Client: Which surface of the bacterial periplasmic heavy metal sensor does this minibinder cover?

Target: MQRICRLVLFALLAPLVAAAQHQHSPYAGQQRRSLKALSPAEIQMYHEGHGMGLAKAAELNHYPGPKHVLELAQQLELSAAQSAQTQKAYDKMHAQAVRLGKLIVANEQALDSLFAAQKITASQLRTLVTAIATWQGELRLTHLQAHLEMKEILSSAQVAKYDELRGYAKGAPPQHHQKMH

Starting binder: EDLSGYTDEQIEAMYQQALRENEELLAAIAKGFLDNGFSDKDTKTVIKSERKRLNAKARKKYYG

Consultant: A mostly helical face, where leucines and alanines lie among polar side chains. The binder's first helix and the following loop rest against it. All structures and binding outcomes here are computed, not measured. Each design is compared with the best so far, the parent sequence.

Client: Is L25E/F38V/E50M a stronger binder than the start, or a weaker one?

Consultant: A weaker one, as predicted, with no reliable pose. Binder L25 originally sits against target Q124, T127 and L128, and loop residue F38 against K102 and L103; E50, in helix 2, has no stable contact. Lost hydrophobic packing is plausible, but no single mutation can be blamed.

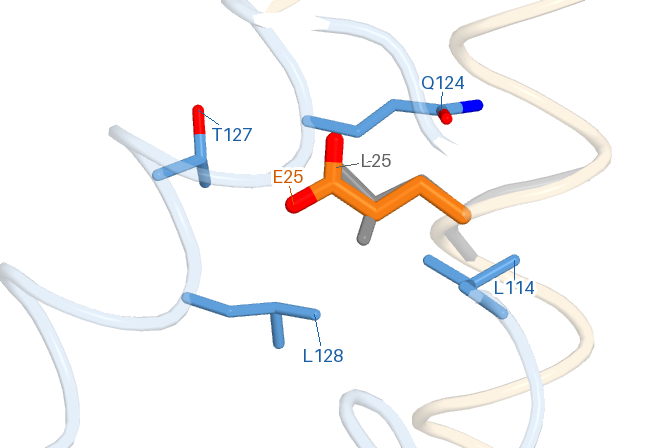
L25E overlaid on the parent pose, with the old side chain gray, the new one orange, and target L114, Q124, T127 and L128 blue. Dashes in these pictures mark polar contacts in a single prediction; the discussion ignores those that don't recur across predictions.

Client: If we make E21R/E24R/N36F, do we lose affinity?

Consultant: Yes, predicted affinity falls sharply. In the parent sequence, E21 and E24 hydrogen-bond to target Q124, the former through backbone, and N36 to target H47 and Q109. Two charge reversals and a bulky ring may upset these links, though the variant's placement is uncertain.

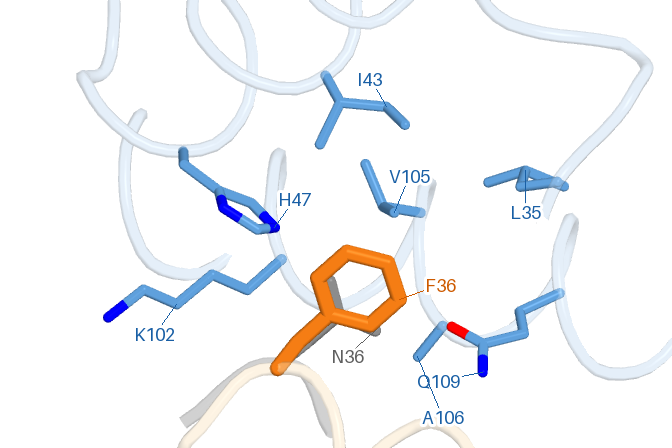
N36F overlaid on the parent pose, near target H47, V105 and Q109.

Client: Before I order V46F, does it hurt binding?

Consultant: No, it is predicted to help, and joins the parent sequence. Neither side chain at this helix 2 position touches the target steadily here, so the contacts don't explain the gain.

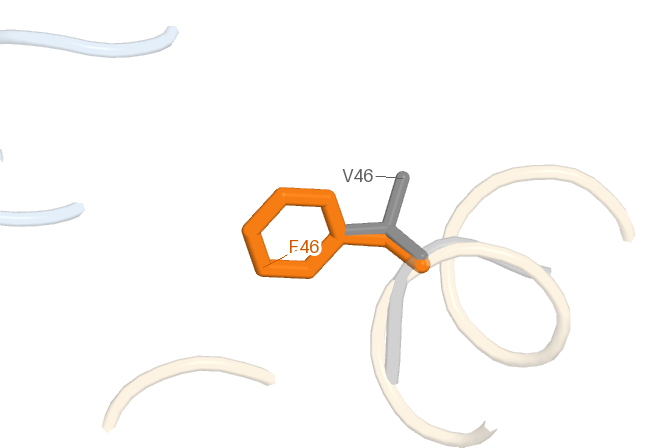
V46F, with no target residue close enough to draw.

Client: Would L54R disrupt binding?

Consultant: Yes, severely in the model. Binder L54, in helix 2, only grazes target T127, whereas arginine packs and hydrogen-bonds there. Binder N36 gains packing against H47, while L25 loses Q124. Perhaps the new bond cannot repay the cost of partly burying a charge.

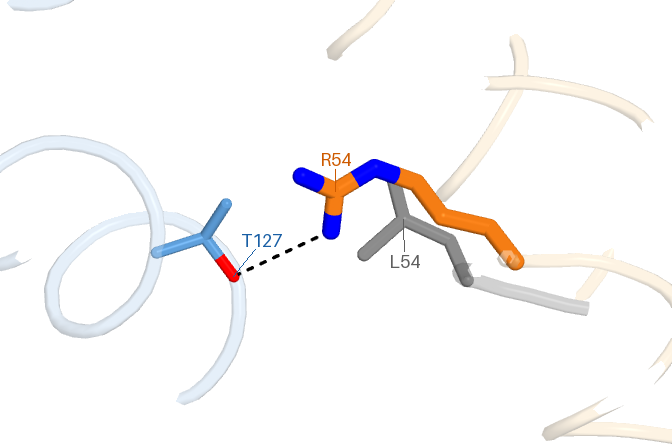
L54R beside target T127.

Client: Which describes F33M, stronger or weaker?

Consultant: Stronger, by prediction, so it is kept. Methionine in helix 1 meets target L103 and A106, as phenylalanine does; its flexible chain may fit them better. Binder F38 also gains target R99, and E21 and E24 gain contacts with Q124 as L25 loses its own.

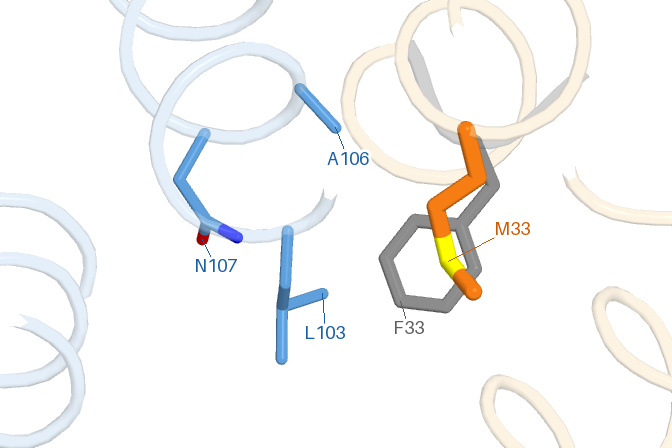
F33M beside target L103, A106 and N107.

Client: Do we lose affinity with I29L/N36R/D42E?

Consultant: Yes, computed affinity falls. Binder residue 29 shifts from target L128 to A106 and N107, and E42 forms a salt bridge with target R99. R36 still packs but lacks asparagine's hydrogen bonds to H47 and Q109, a possible cause that this design doesn't isolate.

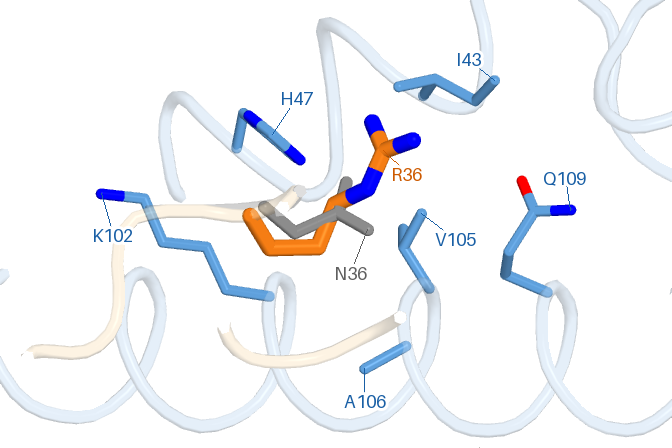
N36R among target H47, V105, A106 and Q109.

Client: Before E21W/A28G/F46W goes on the order sheet, does binding suffer?

Consultant: Yes, predicted binding suffers greatly. Binder W21 keeps glutamate's contacts. However, A28 rests on target A110 and L114, while glycine merely brushes A110. F46, which in this parent sequence meets target L103 and W135, keeps only W135 as tryptophan. Thinner packing and glycine's tendency to loosen helices could both contribute.

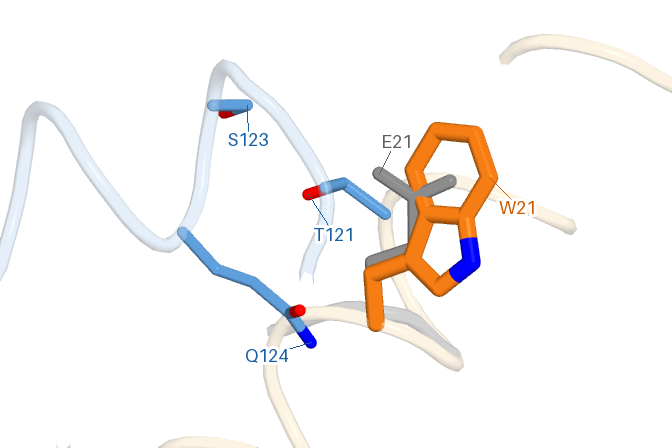
E21W beside target T121, S123 and Q124.

Client: Would L25K disrupt binding?

Consultant: Yes, modelled binding is badly disrupted, and no dependable pose emerges. The binder's leucine lies against target T127 and L128; lysine probably brings a charge where a nonpolar side chain is needed.

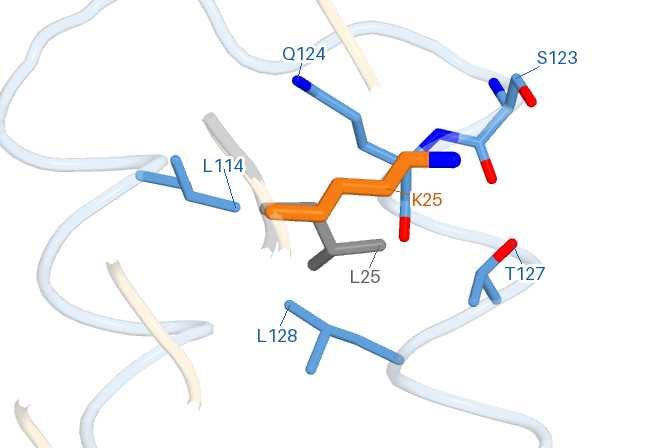
L25K overlaid on the parent pose, near target L114, Q124, T127 and L128.

Client: Is F38D stronger or weaker than the parent sequence?

Consultant: Far weaker in the prediction, with no convincing placement. The binder's loop phenylalanine covers target R99, K102 and L103. Aspartate might seem suited to two positive residues, but their long carbon stems apparently favor a ring.

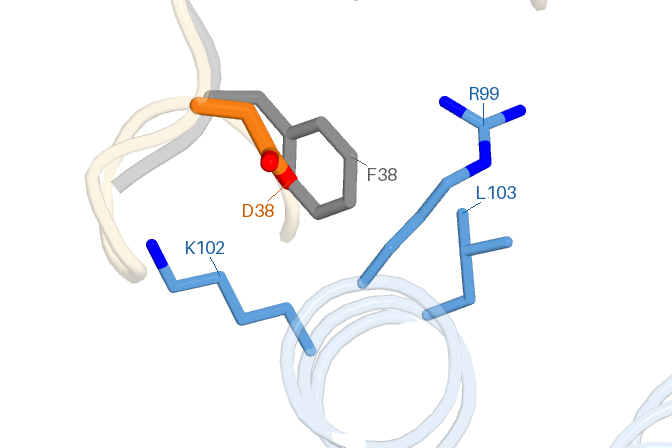
F38D near target R99, K102 and L103.

Client: If we make F38V alone, do we lose affinity?

Consultant: Yes, expected affinity drops. Valine reaches only target K102, and binder A28 loses target L114. Being hydrophobic seems to soften the loss relative to aspartate, but size appears to matter too.

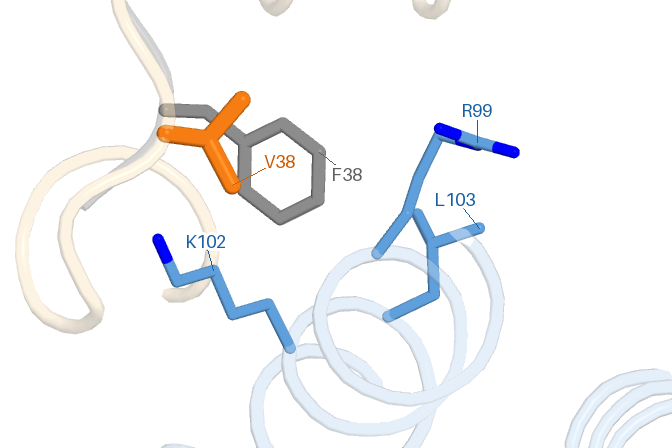
F38V near target R99, K102 and L103.

Client: Before I order G32L, does it hurt binding?

Consultant: Yes, heavily, according to the prediction, which leaves the pose unresolved. Binder G32, in helix 1, lightly touches target A106 and Q109. The helices probably approach too closely there to admit leucine.

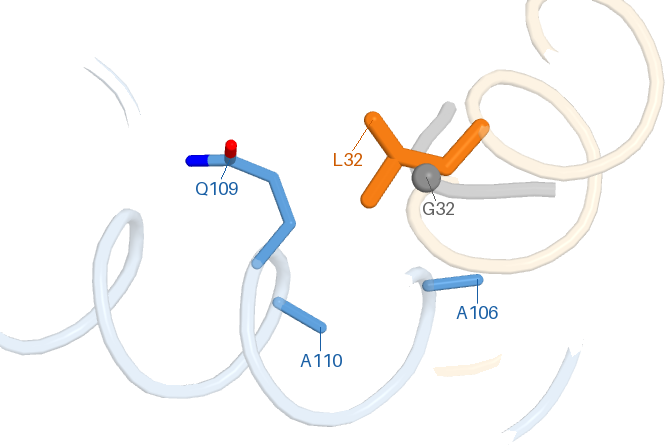
G32L near target A106, Q109 and A110.

Client: Would E24L disrupt binding?

Consultant: Yes, predicted binding weakens. Leucine cannot make glutamate's hydrogen bond to target Q124 and hardly reaches it. Binder L25 gains packing on Q124 while E21 loses it. Position 24 seems to need a polar partner for that glutamine.

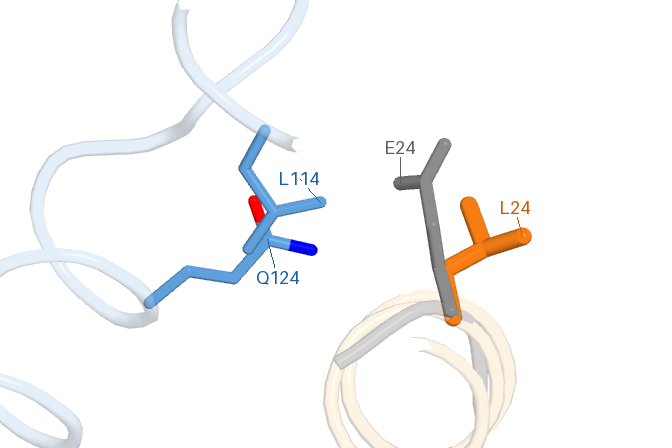
E24L near target L114 and Q124.

Client: And N36R by itself, stronger or weaker?

Consultant: Much weaker, as modelled, with no trustworthy pose. The binder's compact asparagine hydrogen-bonds to target H47 and Q109 while resting on V105. Long, charged arginine likely cannot reproduce that geometry, consistent with the earlier design containing it.

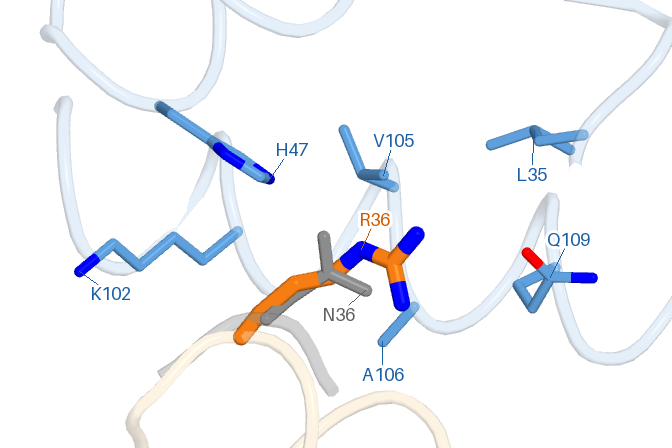
N36R near target H47, V105 and Q109.

Client: Does L25M cost us affinity?

Consultant: No, predicted affinity is about the same, and the parent sequence keeps leucine. Methionine retains target T127 and L128 and adds Q124, while binder A28 loses L114 and L54 loses T127. Unlike lysine, it preserves the nonpolar character this site seems to prefer.

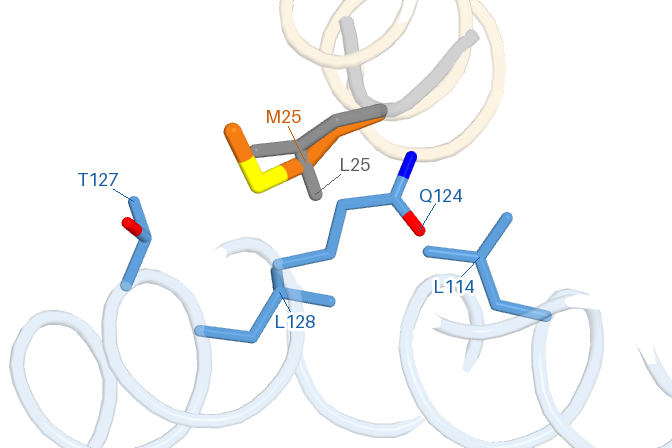
L25M among target L114, Q124, T127 and L128.

Client: Before I put I29L/D42E/F46Y on the order sheet, does it hurt binding?

Consultant: No, predicted binding improves, and all three mutations are kept. Binder L29 trades target L128 for A106 and N107, residue 42 has no stable contact before or after, and Y46 retains target L103 and W135. Binder L25 also regains Q124. The credit cannot be divided, though the result suggests N36R burdens the earlier design with I29L/D42E.

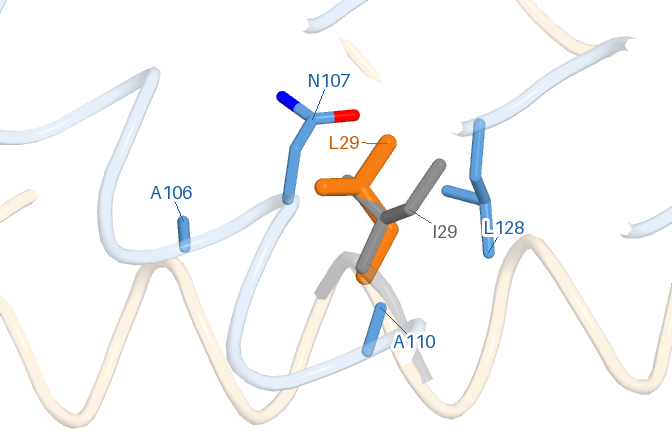
I29L among target A106, N107, A110 and L128.

Client: Which design is best overall?

Consultant: I29L/F33M/D42E/V46Y, predicted to bind far better than the start, with a confidently modelled interface.

Its sequence: EDLSGYTDEQIEAMYQQALRENEELLAALAKGMLDNGFSDKETKTYIKSERKRLNAKARKKYYG

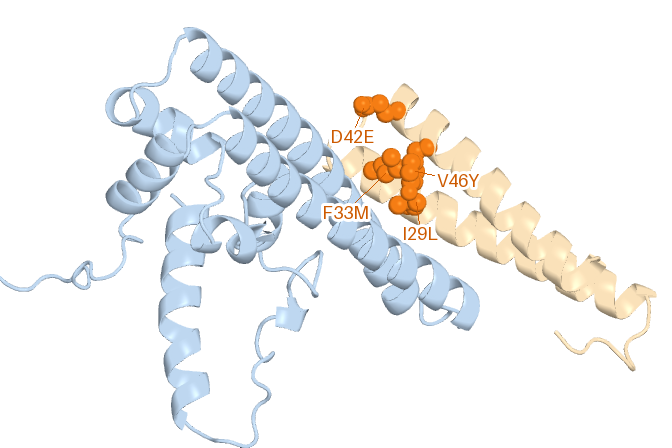
The final complex, with the target pale blue, the binder pale orange and side chains differing from the start as orange spheres.

Client: So what does this target want from a binder?

Consultant: The predictions favor nonpolar packing along helix 1: leucine or methionine at 25 against target T127 and L128, and methionine at 33 against L103 and A106. They also favor a large ring at loop position 38, over target R99, K102 and L103, and phenylalanine or tyrosine at 46, near W135. Binder A28 and L29 complete that surface, though neither position is varied alone.

The preferred polar contacts are binder E24 with target Q124, and N36 with H47 and Q109. Keep 32 small, and avoid lysine at 25, arginine at 36 or 54, and short side chains at 38.